# Side-chain edits in a minibinder against HybE

The target was the [NiFe]-hydrogenase assembly chaperone HybE from Gammaproteobacteria.

Target sequence: MAEPDGPSWQRAPPELAQEAALTSAVIAAHQAVLREQLAGDPLLNPALGMEVRAYREVEDWRALLLTPWMLARRFFPQQVPDLPLPPNWSATNRREADYLILGPTMRFELLGQTQQGHLGYRSTLGHYLLQPLCLDMSSYRDAEAVFAAWSEVIRTRNANMERTRRDCRMQREVSRRELFGRFLAK

Starting binder sequence: SREEIENMLMYRLVVKSIKRLFKERGVDNVSDEQIRLLAYYYVKGLINGDVDMDQEDIVDLFIKYYLN

Co-folded model of the target and the binder:
Amino acid sequence: MAEPDGPSWQRAPPELAQEAALTSAVIAAHQAVLREQLAGDPLLNPALGMEVRAYREVEDWRALLLTPWMLARRFFPQQVPDLPLPPNWSATNRREADYLILGPTMRFELLGQTQQGHLGYRSTLGHYLLQPLCLDMSSYRDAEAVFAAWSEVIRTRNANMERTRRDCRMQREVSRRELFGRFLAK
Amino acid sequence: SREEIENMLMYRLVVKSIKRLFKERGVDNVSDEQIRLLAYYYVKGLINGDVDMDQEDIVDLFIKYYLN
Repeated sequence: MAEPDGPSWQRAPPELAQEAALTSAVIAAHQAVLREQLAGDPLLNPALGMEVRAYREVEDWRALLLTPWMLARRFFPQQVPDLPLPPNWSATNRREADYLILGPTMRFELLGQTQQGHLGYRSTLGHYLLQPLCLDMSSYRDAEAVFAAWSEVIRTRNANMERTRRDCRMQREVSRRELFGRFLAK
Repeated sequence: SREEIENMLMYRLVVKSIKRLFKERGVDNVSDEQIRLLAYYYVKGLINGDVDMDQEDIVDLFIKYYLN
């Protein structure tokens, strides 16, 4: 009998295989963040709301989640991925921890291509992988404007990550970036 | 710019997370300005694709190298 030596991936509950259940669970998990951490914040745009557009690949679940603070794709693998979890990201450790927007960067295979994403966890969802599409939601009037702007990028699967310009040419910012970049880069 | 990043809801959530993480670790000698600066570099690094650590790692690193 073989047991894993490190933390095990917690899969999404089986009832989330249905799109309506996934949608409800993802929204509920993030509504608590809104109520507990952002209630009354003057930058909060209530017209953005929380919306999920879930779509399914044969072996992977995808959910595009809009919140007032981020637009991101989430992947809920049907089978435990062959990904080592950092020790502080076990289900036990994250179940008791407060919400973190983005976990550590992970490399994973999707449709035969290596992708990058962030590890995520919510107790009602299990572990998932997260790809941010938009970190600055301040320019959008409402949810429809967000989905109109980003839906074509999502559909192509060829999101152009090279179009993202690095904003680190300033010397003072570069020196602080170098401190944390050196510790974070492999 | 720094002002643009500091006006993002995501940044505000990161600031709150970092404050809670310092409190959970019993650290009370970090100023609000230090917390805002740490959050700024973290969010800027996320935007630039330069950061692969979470907020717990950034807080623990800060404690290790700047407070101990």

All structures and changes in binding were predicted computationally, and none was confirmed by measurement.

## Tyr41 to Phe and Asp54 to Lys

The binder's Tyr41, in helix 3, had no steady partner, while its loop residue Asp54 lay against the target's Gly103. Predicted binding deteriorated sharply versus the starting design, which was retained. The mutant could not be placed reliably on the target, and either the lost hydroxyl or the reversed charge may have been responsible.

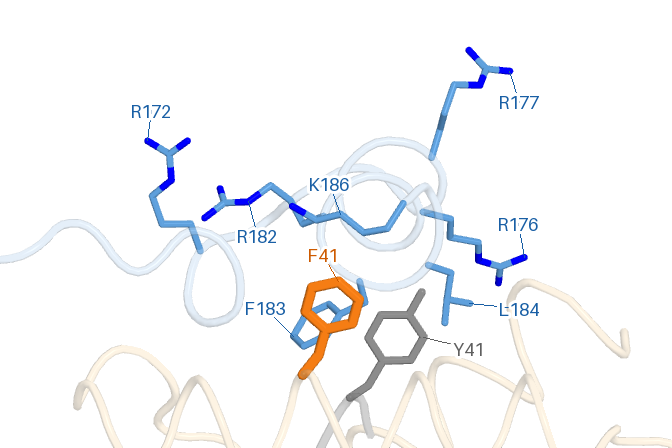
Tyr41 to Phe, with the old side chain gray, the new one orange and target residues, including Arg176 and Phe183, blue. Dashes in these pictures mark polar contacts in a single prediction; the discussion ignores those that don't recur across predictions.

## Leu9 to Pro and Leu46 to Ala

Binder Leu9, in helix 2, nestled among the target's Leu38, Asp41, Leu43, Leu44, Pro68 and Trp69, and binder Leu46, in helix 3, met target Leu102. Modelled engagement waned greatly, leaving no dependable bound structure. Proline probably disturbed the helix and alanine offered less nonpolar surface, but their effects were not separated.

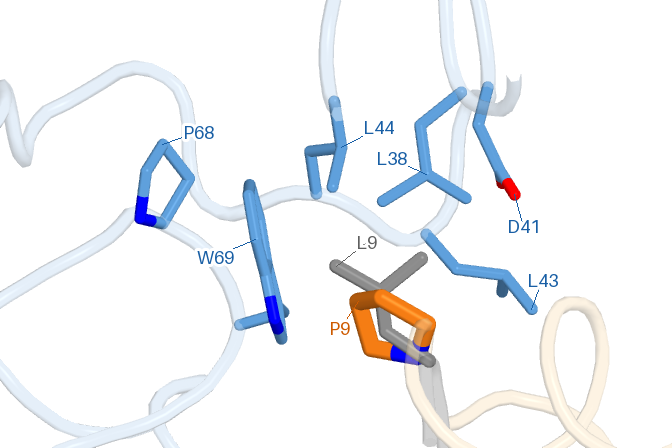
Leu9 to Pro, with target Leu38, Leu43, Leu44 and Trp69.

## Lys44 to Arg and Glu56 to Asp

The binder's Lys44, in helix 3, made no lasting contact. Its Glu56, in helix 4, formed a hydrogen bond to target Asn88 and a salt bridge to target Arg94. The prediction showed essentially no change, and neither edit was kept.

Arg44 grazed target Arg182, and Asp56 preserved the salt bridge without the hydrogen bond. Binder Leu38 also left target Phe180. Charge seemed to matter more than reach at position 56.

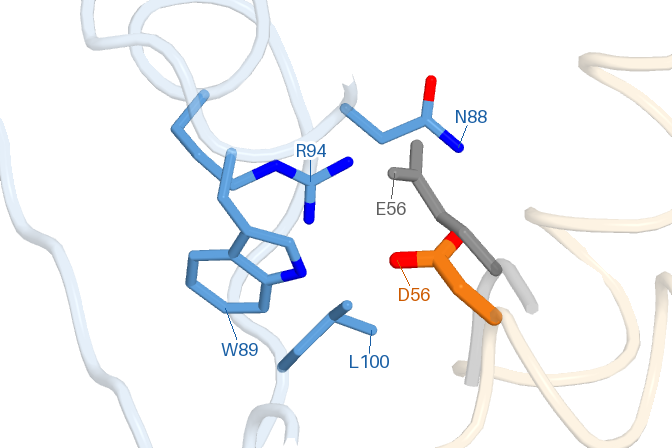
Glu56 to Asp, with target Asn88, Trp89, Arg94 and Leu100.

## Glu56 to Lys and Tyr65 to Phe

This mutant changed Glu56, the partner of target Arg94, and Tyr65, a helix 4 residue without steady contacts. With these edits, computed binding appeared diminished, and the binder's placement became uncertain. Lysine facing arginine would plausibly replace attraction with repulsion, although the edit at position 65 may have contributed.

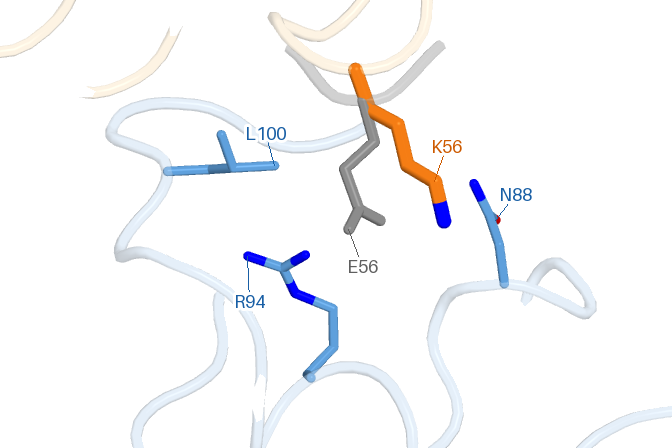
Glu56 to Lys, with target Asn88, Arg94 and Leu100.

## Arg12 to Glu and Glu24 to Gln

In binder helix 2, Arg12 formed a salt bridge with target Asp41 and leaned on target Leu43, while Glu24 sat near the like charge of target Asp98. The predicted result was a loss of binding, with no well-defined complex. New repulsion from Asp41 probably outweighed any relief from neutralizing Glu24.

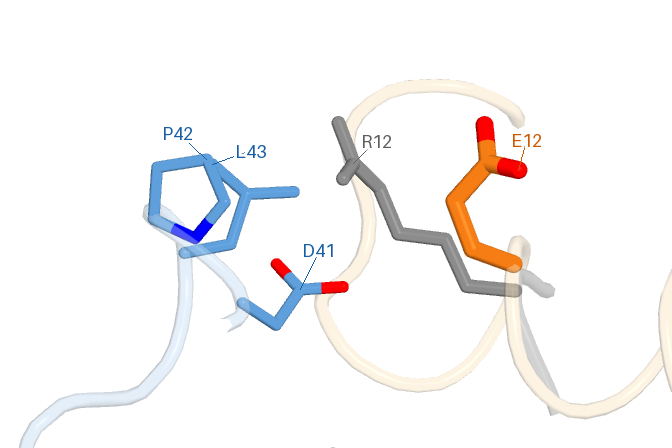
Arg12 to Glu, overlaid on the earlier design's pose, with target Asp41, Pro42 and Leu43.

## Leu46 to Trp and Ile58 to Phe

Binder Leu46 rested on target Leu102, and Ile58, in helix 4, only brushed target Phe180. Predicted binding deteriorated versus the best design so far, still the starting sequence. No reliable arrangement emerged. Tryptophan may have been too bulky beside Leu102, though it was not tested alone.

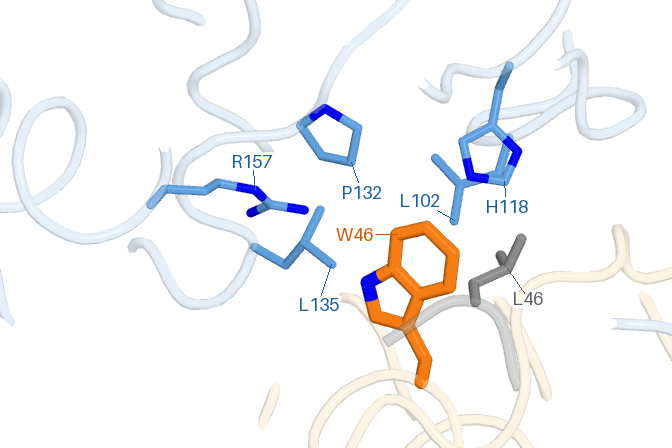
Leu46 to Trp, with target Leu102, His118, Pro132 and Leu135.

## Leu13 to Pro and Ser17 to Thr

In binder helix 2, Leu13 fitted against the target's Gln37, Leu38, Trp69 and Ile101, whereas Ser17 skimmed target Tyr99 and Leu100. Modelled engagement waned steeply, and the mutant found no convincing position. Proline was the likelier cause, since it removes both leucine's nonpolar bulk and a backbone hydrogen bond within the helix.

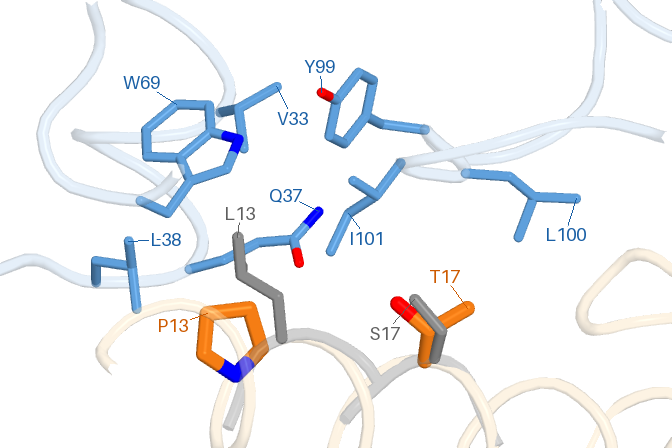
Leu13 to Pro and Ser17 to Thr, overlaid on the earlier design's pose, with target Gln37, Trp69, Tyr99 and Ile101.

## Leu9 to Tyr

Binder Leu9 alone was changed, within the largely nonpolar pocket around target Leu44 and Trp69. The prediction was a large regression from the best design so far, without a trustworthy complex. The pocket probably could not accommodate a larger, rigid ring with a polar tip.

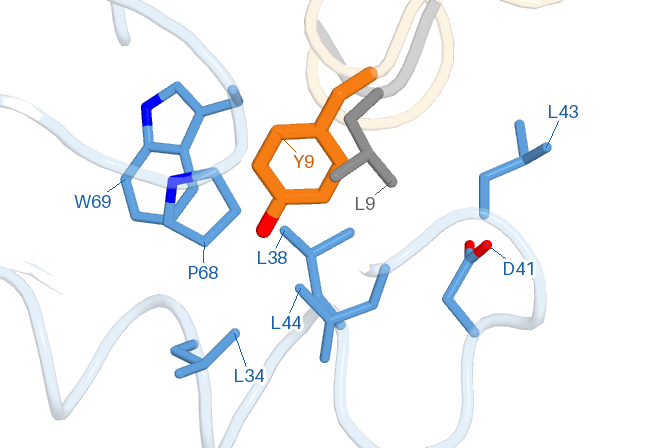
Leu9 to Tyr, overlaid on the earlier design's pose, with target Leu38, Leu43, Leu44 and Trp69.

## Met10 to Tyr and Arg20 to Lys

In binder helix 2, Met10 touched target Ile101 and Leu135, while Arg20 hydrogen-bonded to target Gln37 and paired with target Asp98. With these edits, computed binding appeared greatly diminished, and no clear binding mode remained. Tyrosine lacks methionine's flexibility, and lysine lacks arginine's broad hydrogen-bonding group; either difference could have mattered.

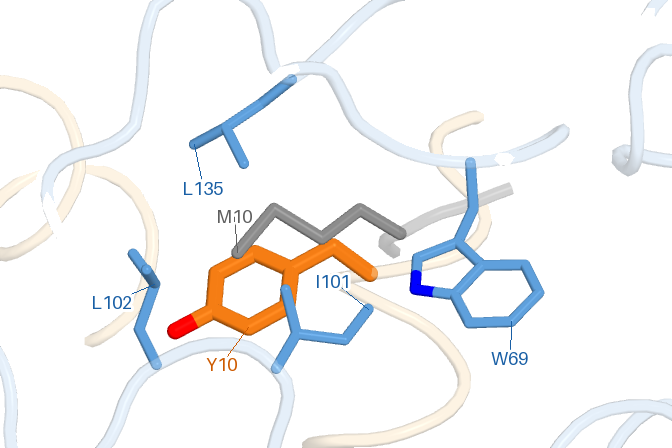
Met10 to Tyr, with target Trp69, Ile101, Leu102 and Leu135.

## Lys44 to Ala and Ile58 to Phe

Binder Lys44 had no regular partner, and Ile58 scarcely reached target Phe180. The predicted result was no appreciable change, so the starting design stayed. The binder shifted, its Ile47 left target Leu135, and neither new side chain made a steady contact. This tolerance of Phe58 pointed to Trp46 as the likelier problem in the earlier pairing.

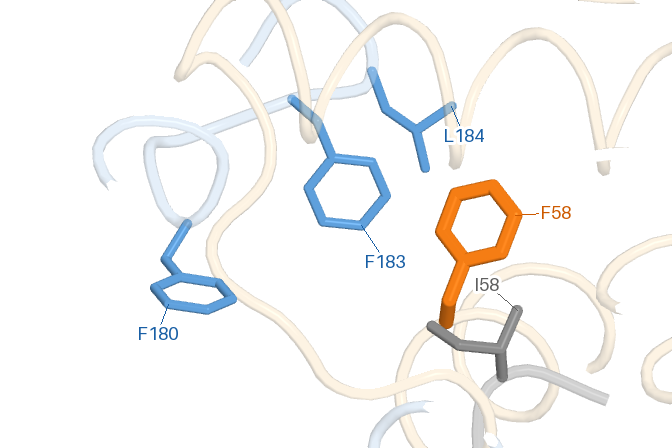
Ile58 to Phe, with target Phe180, Phe183 and Leu184.

## Leu46 to Ile and Ile58 to Leu

Binder Leu46, against target Leu102, and Ile58, at the edge of target Phe180, were exchanged for their isomers. Predicted binding improved, and this mutant became the best design so far.

In a shifted pose, Ile46 met target Pro132 and Leu135, while Leu58 had no steady contact. Binder Tyr42 gained target Leu102, and binder Glu56 hydrogen-bonded to target Trp89. The binder's Leu38 and Asp54 left target Phe180 and Gly103, respectively. Altered branching may have seated the binder better, but neither edit could be credited alone.

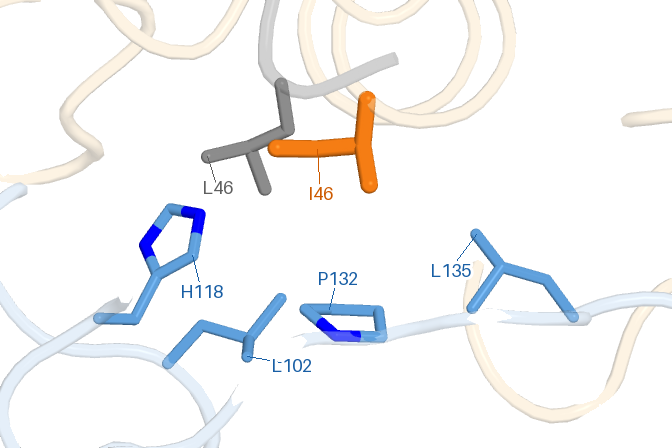
Leu46 to Ile, with target Leu102, His118, Pro132 and Leu135.

## Asp54 to Gly and Leu58 to Phe

Binder Asp54 now lay against target Pro104 and hydrogen-bonded to target Thr105, while Leu58 was unengaged. Modelled engagement intensified greatly, and both edits were carried forward.

The pose moved again. Phe58 settled against target Leu179 and Phe180, and Gly54 lightly touched the target from Leu102 to Thr105 and at His118. Binder Gln55 gained contact with target Leu100 and a hydrogen bond to the Ile101 backbone, although binder Ile46 left target Pro132. Glycine may have let the loop adjust and brought Phe58 within reach of the target. The same ring had made no steady contact alongside Leu46 and Asp54, so its value probably depended on its surroundings.

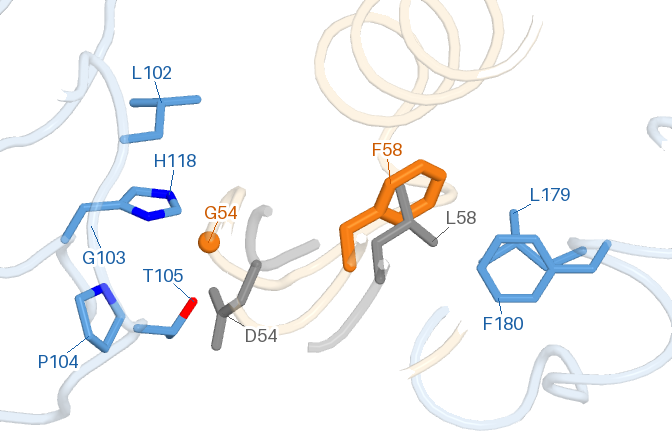
Asp54 to Gly and Leu58 to Phe, with target Pro104, Thr105, Leu179 and Phe180.

## Leu38 to Phe and Tyr66 to Glu

Binder Leu38, in helix 3, now touched target Phe183. Tyr66, in helix 4, lay against target Phe180 and Leu184 and hydrogen-bonded to the Phe180 backbone. The prediction showed little change from the best design so far, and the edits were dropped.

Phe38 retained Phe183 and Glu66 retained only Leu184, while binder Ile46 and Gln55 lost their packing against target Leu135 and Leu100, respectively. The tyrosine's bond to the target backbone seemed dispensable here.

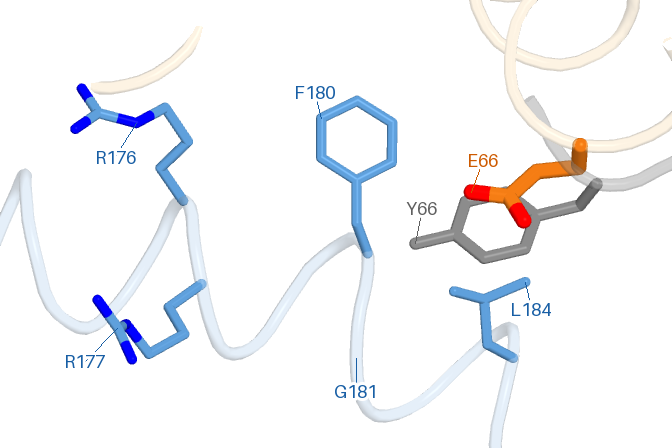
Tyr66 to Glu, with target Arg177, Phe180 and Leu184.

## Leu38 to Tyr

Binder Leu38, beside target Phe183, was next changed alone. With tyrosine present, computed binding appeared unaffected, and leucine was retained. Tyr38 made only glancing contact with Phe183, and binder Gln55 lost its packing against target Leu100. Position 38 was probably peripheral enough to accept varied side chains.

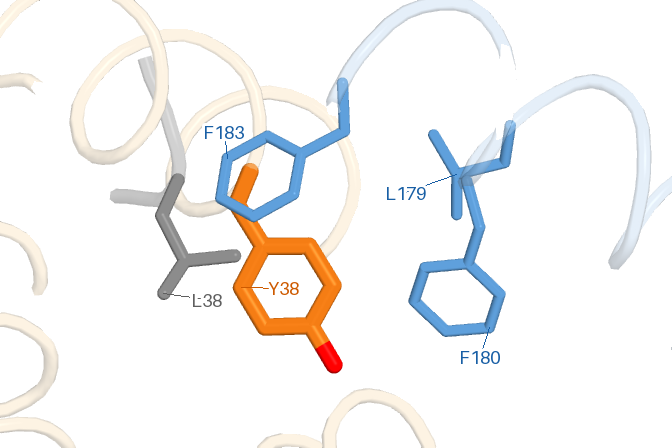
Leu38 to Tyr, with target Leu179, Phe180 and Phe183.

## Gln55 to Met

Binder Gln55, in helix 4, rested on target Leu100 and hydrogen-bonded to the backbone of target Ile101 and Leu102. The predicted result was no real change, and glutamine stayed. Met55 lost the side-chain hydrogen bonds but kept the Leu100 contact and a backbone-to-backbone bond with Leu102, which may have been the more important interactions.

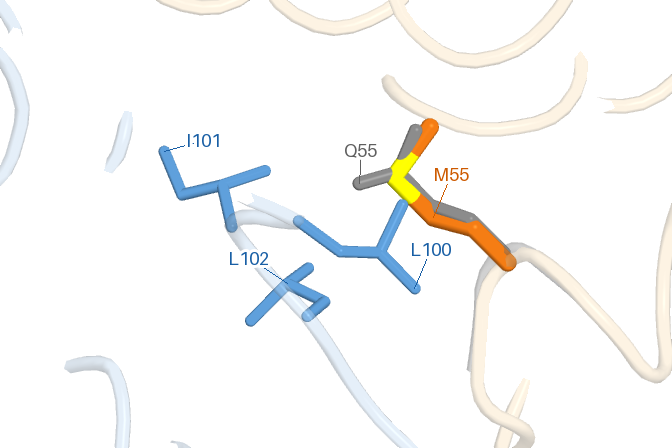
Gln55 to Met, with target Leu100, Ile101 and Leu102.

## Val14 to Met

Binder Val14, in helix 2, only just reached target Ile101. Predicted binding improved over the best design so far, and the edit was kept.

Met14 packed against Ile101. Binder Met10 exchanged target Leu102 for Trp69 and Met70, and binder Arg20 gained a hydrogen bond to target Gln37. The binder's Lys16 lost its packing against Gln37, and its Glu56 lost the bond to target Asn88. The longer, flexible side chain probably filled nonpolar space that valine had left open.

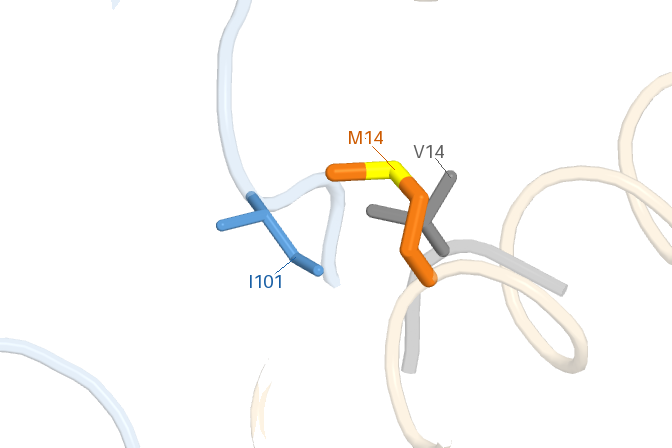
Val14 to Met, with target Ile101.

## The final design: Val14 to Met, Leu46 to Ile, Asp54 to Gly and Ile58 to Phe

The best design overall carried these edits and was predicted to bind far better than the starting sequence.

Final binder sequence: SREEIENMLMYRLMVKSIKRLFKERGVDNVSDEQIRLLAYYYVKGIINGDVDMGQEDFVDLFIKYYLN

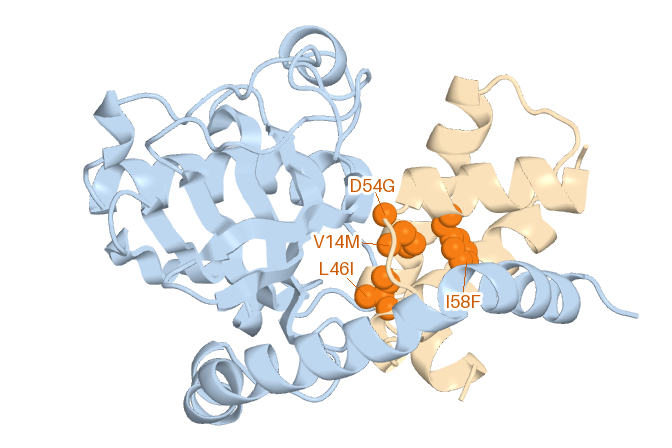
The final complex, with the target pale blue, the binder pale orange and side chains that differ from the start as orange spheres.

## What HybE asked of a binder

The predictions favored an intact helix 2 with an aliphatic face: Leu9 in the pocket around target Leu44 and Trp69, and Met10, Leu13 and Met14 against target Ile101. Single edits supported leucine over tyrosine at position 9 and methionine over valine at 14. Around this face, the favored designs paired binder Arg12 with target Asp41 and binder Arg20 with target Asp98.

Elsewhere, the predictions favored Ile46 against target Leu102 and Leu135, glycine at 54, and Phe58 against target Leu179 and Phe180, though each arrived with another edit. Binder position 55 accepted glutamine or methionine while its backbone bonded to target Leu102, and position 56 accepted either acidic residue. Binder positions 38, 44 and 66 tolerated the replacements tried.

The predictions argued most directly against tyrosine at binder position 9. On the weaker evidence of paired edits, they also disfavored proline in helix 2, tyrosine at 10 with lysine at 20, tryptophan at 46, and charge reversal at 12, 54 or 56.